Interviewer: Which surface of the target does the binder cover? The target is an HTH cro/C1-type domain-containing protein from Bacillota: MYIGDIIKAFREEHQLSQETFAAKAGLTVSEINTLEQNFQDGSSTPVPVAIRQIKGIAQAMEQPMPVIMSQIPSNQQVVVNVVAESDQPHAK

The starting binder is a nanobody: QVQLVESGGGLVQAGGSLRLSCAASESILSIDYMGWFRQAPGPEREFVATIKISGDTPYYRNSVKGRFTISRDNAKNTVYLQMNNMKPEDTAVYYCAAFLLPSAGGSGFRFYWGQGTQVTVSS

The two are predicted to dock like this:
């Protein structure tokens, strides 16, 4: 399952909004929304996920990181930092 | 490069016990997490148990909690899985895994898998 599928399944099971889940994870709602899209902009390539995002998600789900990381398919990239190659906000 | 070698698999009757061992080629104190995963015919490779090496903190899949125990011996660079009250649904190839998180200057994470050991639980 992509990380977005994991997040969405947990939120639906526990009746949590993206806002409530983001707060539990110490992440922004924008980050959760981006991860839940699974794919970048018309691509079949999954969105990358940062280690700190996985730590926050694991905390929110009360699971250890290896459980989350083991469910992520090999083609979903796990990175140390979310590099801002998509840092082109509309105002750039 | 971390090499992992599993041992202790085999055939056991339902209700029986087995103990798996996983020896690492390097000190496990340099590894962030070690754990066990399993793969039965058809289903995906599933999590069984993990231990955070720095804190000696175990975590279990719900279906094995209370029956399986993960432990370690730092001097032997070895992690164990004690499997009690085994059930036919525990039948799988069991894989040892080591997870290394990147340092602040690194990229990606690294994980290593053993070659697997067959566990078969007969009724």
């Amino acid at each position: 399952m992509y990380i977005g599928d994991i997040i969405k399944a947990f939120r639906e099971e526990h009746q949590l909004s993206q806002e409530t889940f983001a707060a539990k994870a110490g992440l922004t709602v924008s980050e959760i929304n981006t991860l839940e899209q699974n794919f970048q902009d018309g691509s079949s390539t999954p969105v990358p996920v940062a280690i700190r995002q996985i730590k926050g998600i694991a905390q929110a789900m009360e699971q250890p990181m290896p459980v989350i990381m083991s469910q992520i398919p090999s083609n979903q990239q796990v990175v140390v930092n979310v590099v801002a190659e998509s840092d082109q906000p509309h105002a750039k | 490069q971390v090499q992992l070698v599993e041992s202790g698999g085999g055939l056991v009757q339902a209700g029986g016990s087995l103990r798996l061992s996983c020896a690492a080629s390097e000190s496990i104190l340099s590894i962030d997490y070690m754990g066990w995963f399993r793969q039965a015919p058809g289903p995906e490779r599933e999590f069984v148990a993990t231990i955070k090496i720095s804190g000696d903190t175990p975590y279990y899949r719900n279906s094995v909690k209370g029956r399986f125990t993960i432990s370690r011996d730092n001097a032997k660079n070895t992690v164990y899985l004690q499997m009690n009250n085994m059930k036919p649904e525990d039948t799988a190839v069991y894989y040892c895994a080591a997870f290394l998180l990147p340092s602040a200057g690194g990229s990606g994470f690294r994980f290593y898998w053993g070659q697997g050991t067959q566990v078969t639980v007969s009724s």

Designer: The site spans helical residues I51, M65, P66, V67, M69 and S70, and loop residues E62 to P64 and Q77 to V80. Numbering runs sequentially along each chain, without an antibody scheme. All structures and binding effects here come from prediction, not laboratory measurement.

Interviewer: The first round substitutes L101I/A104G/F109L in the binder's CDR3. The start has no reliable pose, so its contacts are unknown. Does the modelled complex tighten or loosen?

Designer: Neither, so the start remains the running best. L109 rests on target M69, while I101 and G104 graze target M65 and V82, apparently to little effect.

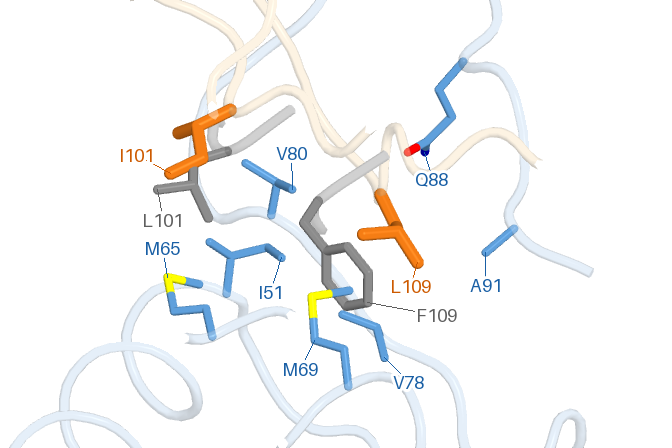
F109L and L101I near target I51, M65 and M69, with the designs superimposed, old side chains gray, new ones orange and target residues blue. These views use one predicted model apiece and draw its polar contacts as dashes; only those that persist from model to model count as bonds in the text.

Interviewer: Is Y59A/P102K/S103M, in CDR2 and CDR3 of that unplaced start, a gain-of-binding variant?

Designer: No, predicted binding is neutral, and it is dropped. A59 meets target P64, but K102 and M103 find no steady partner.

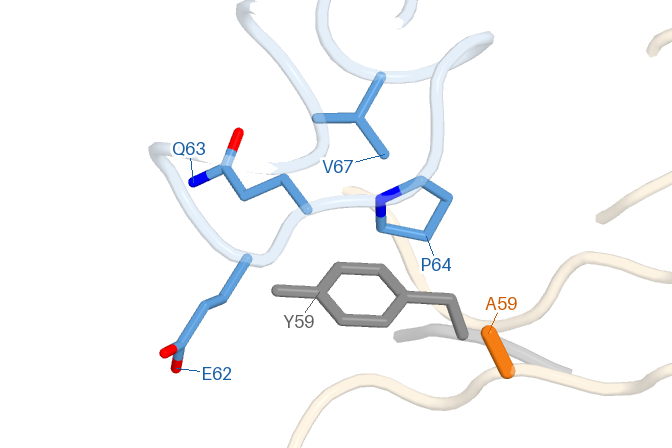
Y59A beside target E62, Q63, P64 and V67.

Interviewer: Does Y59V alone make the start bind better?

Designer: No, predicted binding stays about the same. Valine also lies against target P64, so a small side chain there seems insufficient.

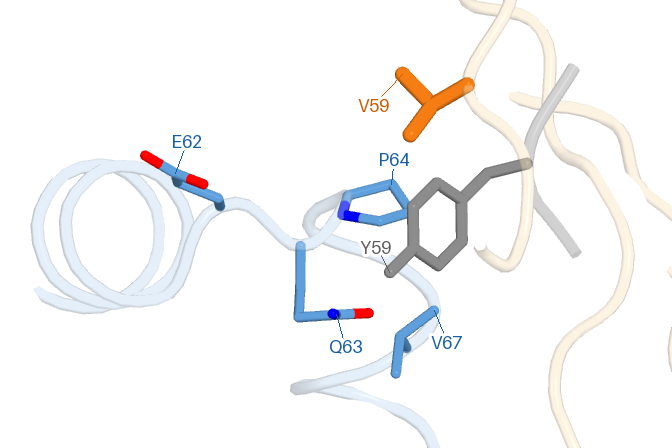
Y59V with target E62, Q63, P64 and V67.

Interviewer: Could F99R, at another CDR3 position without known contacts, weaken the interaction?

Designer: Yes, the model suggests it does, and the start stays. There is still no dependable pose, so contacts cannot explain it, though a charge may suit this largely nonpolar site poorly.

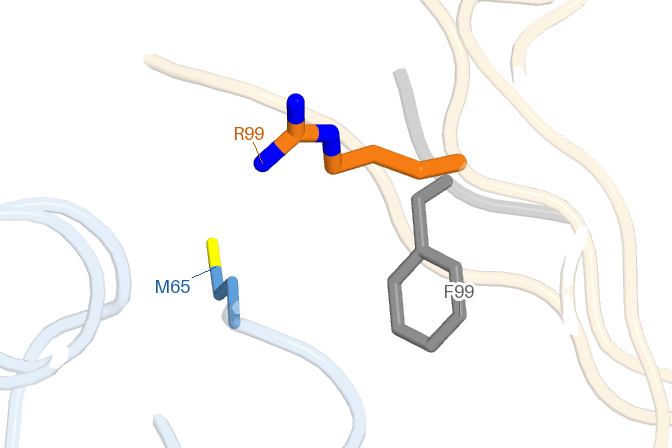
F99R near target M65, with the designs superimposed.

Interviewer: Is Y59P/G106E going to bind worse than the unplaced start?

Designer: No, about equally in the prediction. It also lacks a trustworthy pose, and nothing carries forward.

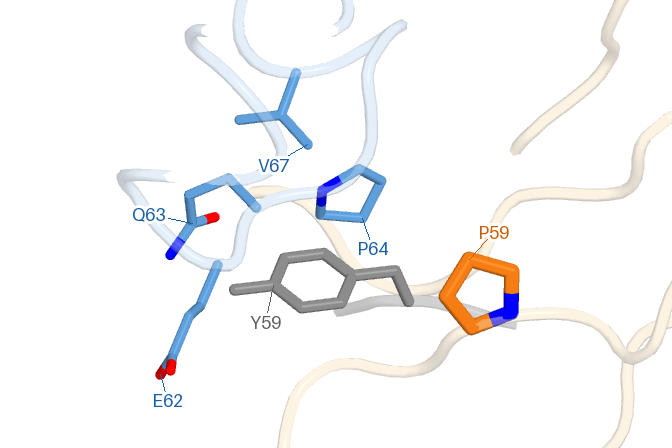
Y59P alongside target E62, Q63, P64 and V67.

Interviewer: Does F99L, again on the start, tighten or loosen the modelled complex?

Designer: It tightens it greatly and becomes the running best. A pose emerges, with L99 against target P66 and M69. Leucine probably fits where a rigid phenyl ring or charged arginine does not.

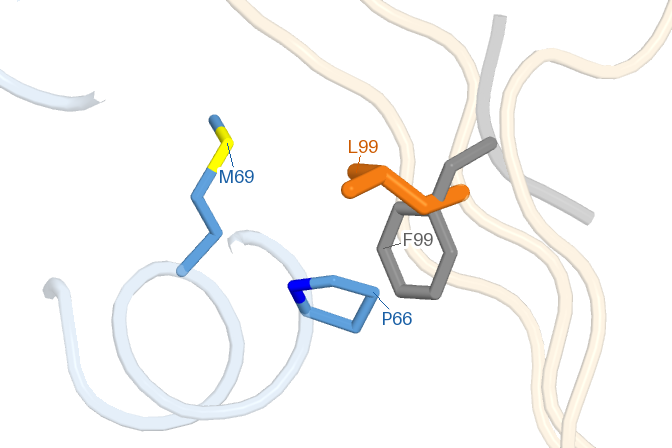
F99L with target P66 and M69.

Interviewer: Binder Y33, in CDR1, now sits on target M65 and P66, and binder P102 on target I51 and V80. Does Y33V/P102N gain binding?

Designer: No, it is predicted to lose a great deal, and is discarded. The pose becomes uncertain. Both substitutions remove nonpolar surface, but their effects cannot be separated.

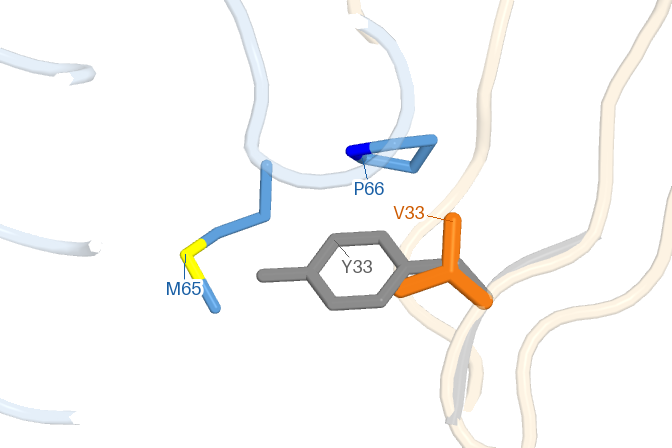
Y33V by target M65 and P66, with the designs superimposed.

Interviewer: Binder F111, in CDR3, covers target P66, M69 and S70. Does F111W improve binding?

Designer: No, predicted binding is worse, so F111 stays. Tryptophan touches the same residues, but binder T50 leaves target P66, and binder G108 loses its backbone hydrogen bond with target V78. The larger ring may push the partners out of register.

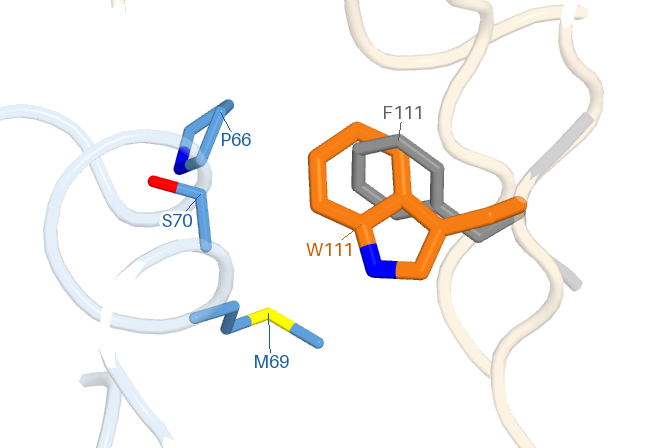
F111W against target P66, M69 and S70, with the designs superimposed.

Interviewer: Binder Y59 lies on target P64, and A104 brushes target V80 and V82. Could Y59W/A104S weaken the interaction?

Designer: Unlikely; the model has it strengthening, making this the running best. W59 spreads across target E62, Q63 and P64, while S104 only brushes V80. Binder P102 gains target V78, and L101 loses target M69. The broad ring plausibly helps, though it is not tested alone.

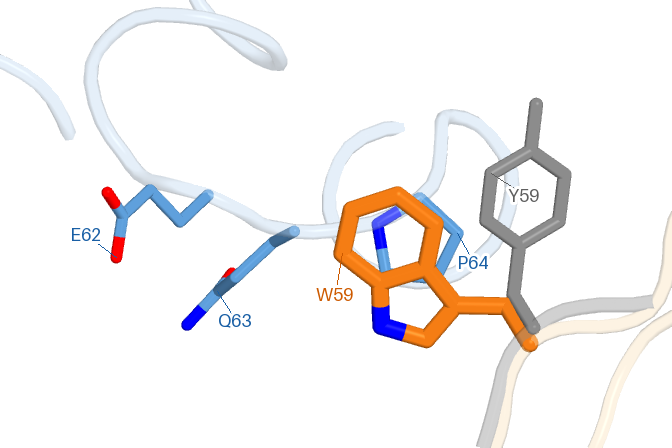
Y59W across target E62, Q63 and P64.

Interviewer: Take S103G/G105D/G106L/F109V. The first three old residues skim target V80, G106 also skims V79, and F109 presses on target M69, I72 and V78. Will it bind worse?

Designer: Yes, far worse by prediction, and it is set aside. V109 contacts target I51 and M69, G103 and L106 skim V80, and D105 has no stable partner. Binder F47 loses target P64, while P102 and G108 lose their hold on target V78. CDR3 may be displaced, with no single culprit identifiable.

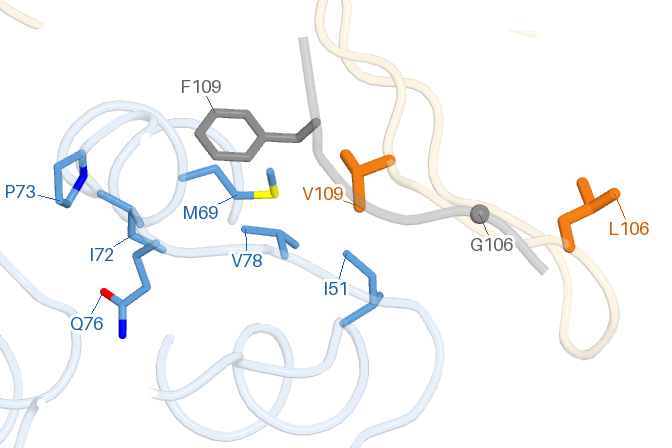
F109V and G106L near target I51, M69, I72 and V78.

Interviewer: In M34I/L101I/P102M/G106D, binder M34 has no steady contact, L101 touches target I51, P102 covers target I51, V78 and V80, and G106 grazes target V79 and V80. Tighter or looser?

Designer: Tighter in the model, so all four carry forward. I101 reaches target I51 and M65, and D106 makes a hydrogen bond, involving backbone, to target Q77. I34 stays out of contact and M102 only grazes V80, while binder T50 and F109 lose target P66 and I72, respectively. The new contacts may outweigh those losses, but credit is shared.

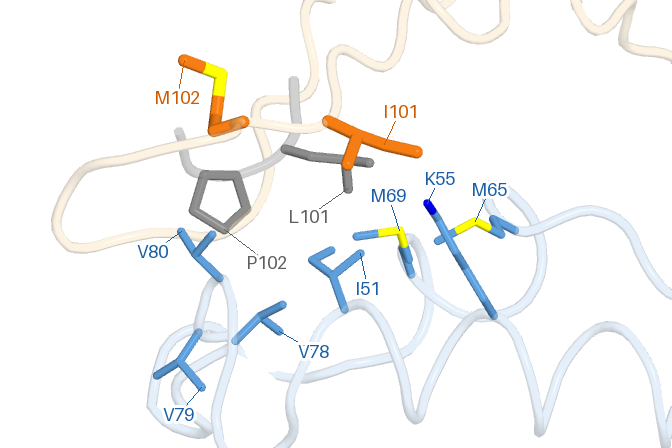
L101I and P102M near target I51, M65, V78 and V80.

Interviewer: Binder L100 has no steady partner, and S107 lightly touches target V78 and V80. Does L100K/S107N gain binding?

Designer: No, the prediction is neutral and the running best stands. Contacts are unchanged, probably because neither side chain is much engaged.

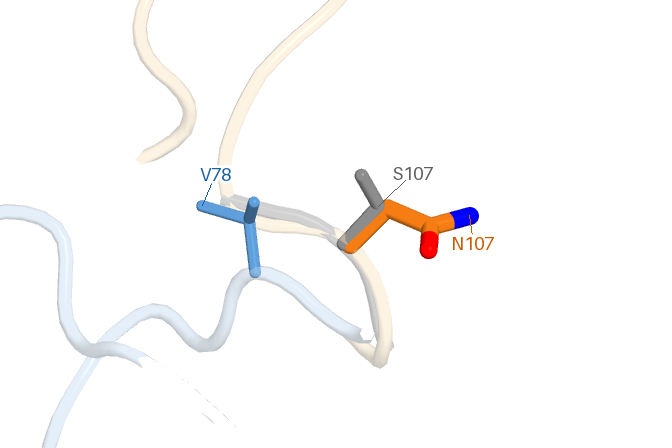
S107N next to target V78.

Interviewer: Does S107N/F109G/F111L bind better? S107 is as before, F109 rests on target M69 and V78, and F111 on target P66, M69 and S70.

Designer: Yes, predicted binding rises, and this becomes the running best. N107 keeps its light contacts, G109 skims target I51, M69 and V78, and L111 retains M69 and S70. Binder Y33 gains target P64, and framework W113 gains target S70. Shedding bulk may let the binder settle closer, although neither ring's removal is isolated.

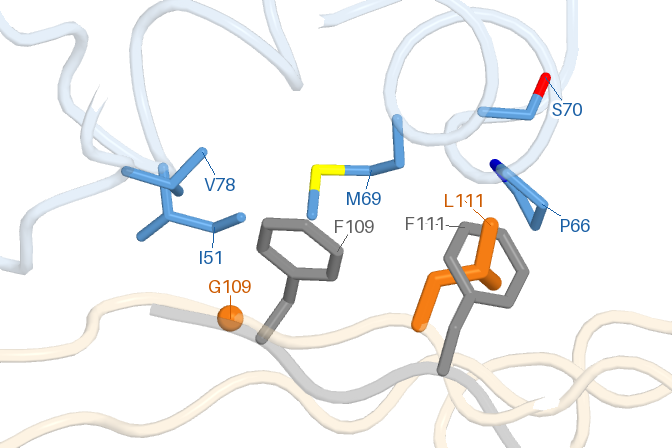
F111L and F109G with target I51, P66, M69, S70 and V78.

Interviewer: Could Y33F/L99V/S103Y weaken things? Binder Y33 covers target P64, M65 and P66, L99 covers target M65, P66 and M69, and S103 brushes target V80.

Designer: Yes, predicted binding falls, so it is left behind. F33 loses P64 and V99 loses M65, while Y103 merely brushes target K55 and V80. Binder T50 regains target P66, but the shorter reach at 33 and 99 may cost more.

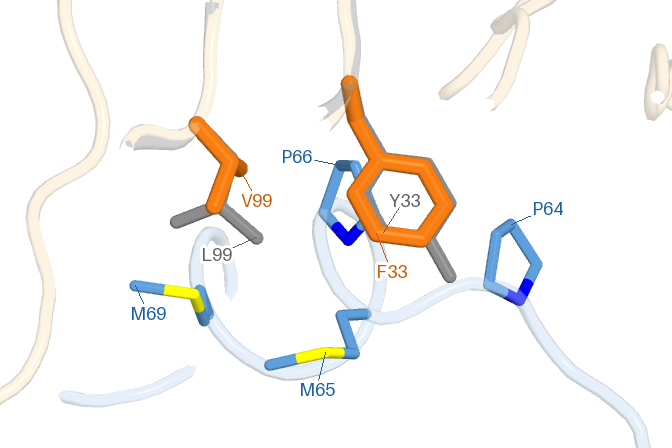
Y33F and L99V by target P64, M65, P66 and M69, with the designs superimposed.

Interviewer: Binder G108 makes that backbone-to-backbone hydrogen bond with target V78. Is G108D going to bind worse?

Designer: Yes, worse in the model, so glycine stays. The bond disappears, D108 only grazes target V78 and V80, and binder W113 leaves target S70. New hydrogen bonds from binder R110 to the target backbone at I72, P73 and Q76 do not compensate. Having no side chain probably lets glycine bring the backbones together.

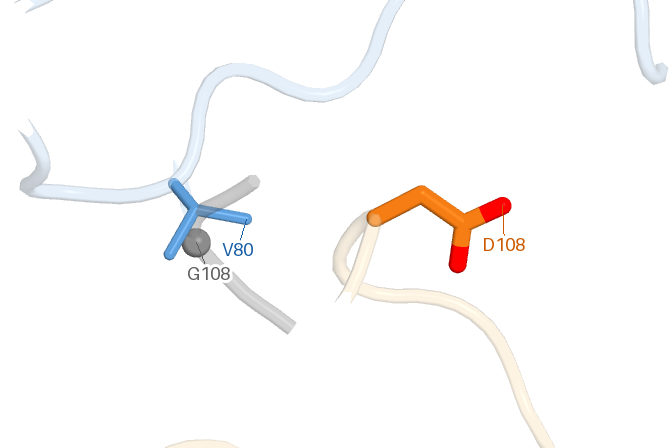
G108D near target V80, with the designs superimposed.

Interviewer: In S103F/D106E/G108A/L111A, S103 brushes target V80, D106 now skims target Q77 through V80, G108 bonds to target V78, and L111 sits on target M69 and S70. Does the complex tighten or loosen?

Designer: The modelled complex loosens sharply, with no reliable pose, and the variant is dropped. Crowding at 108 and lost packing at 111 are plausible causes, but neither is isolated.

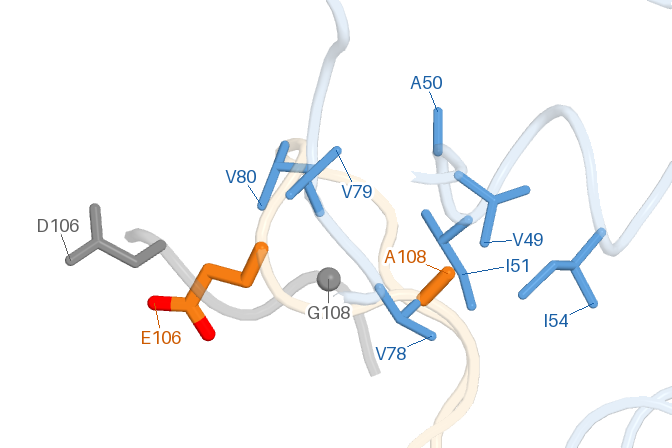
G108A and D106E near target I51, V78, V79 and V80, with the designs superimposed.

Interviewer: Which design is best overall?

Designer: The one completed by S107N/F109G/F111L, which also carries M34I/Y59W/F99L/L101I/P102M/A104S/G106D. It has a confident interface and is predicted to bind far better than the start: QVQLVESGGGLVQAGGSLRLSCAASESILSIDYIGWFRQAPGPEREFVATIKISGDTPWYRNSVKGRFTISRDNAKNTVYLQMNNMKPEDTAVYYCAALLIMSSGDNGGRLYWGQGTQVTVSS

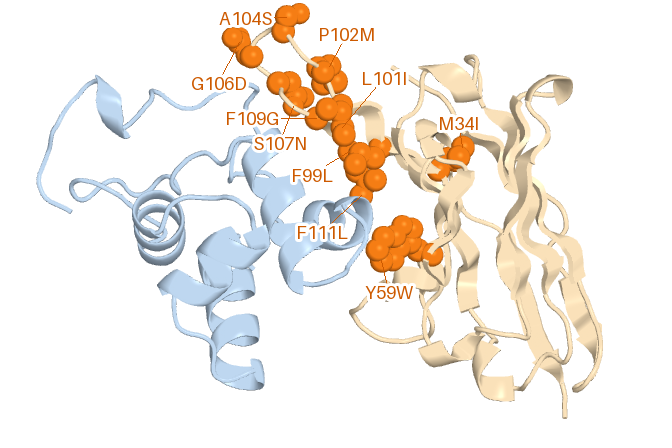
The whole final complex, with the target pale blue, the binder pale orange and side chains that differ from the start as orange spheres.

Interviewer: What does this target want from a binder?

Designer: The predictions favor close, mostly nonpolar packing around target P64 to S70. Leucine at binder 99, the clearest single gain, meets target M65, P66 and M69. Aliphatic I101 covers target I51 and M65, and L111 covers M69 and S70. Aromatics seem to suit binder 33 and 59, with tyrosine over target P64 to P66 and tryptophan over E62 to P64, though that evidence comes from combined substitutions. Binder T50 and framework F37, F47 and W113 complete the patch, and glycine at 108 pairs with the backbone of target V78.

The predictions argue against arginine or phenylalanine at 99, tryptophan at 111 and aspartate at 108. Less certainly, they disfavor trimming Y33, L99 or L111, or adding any side chain at 108.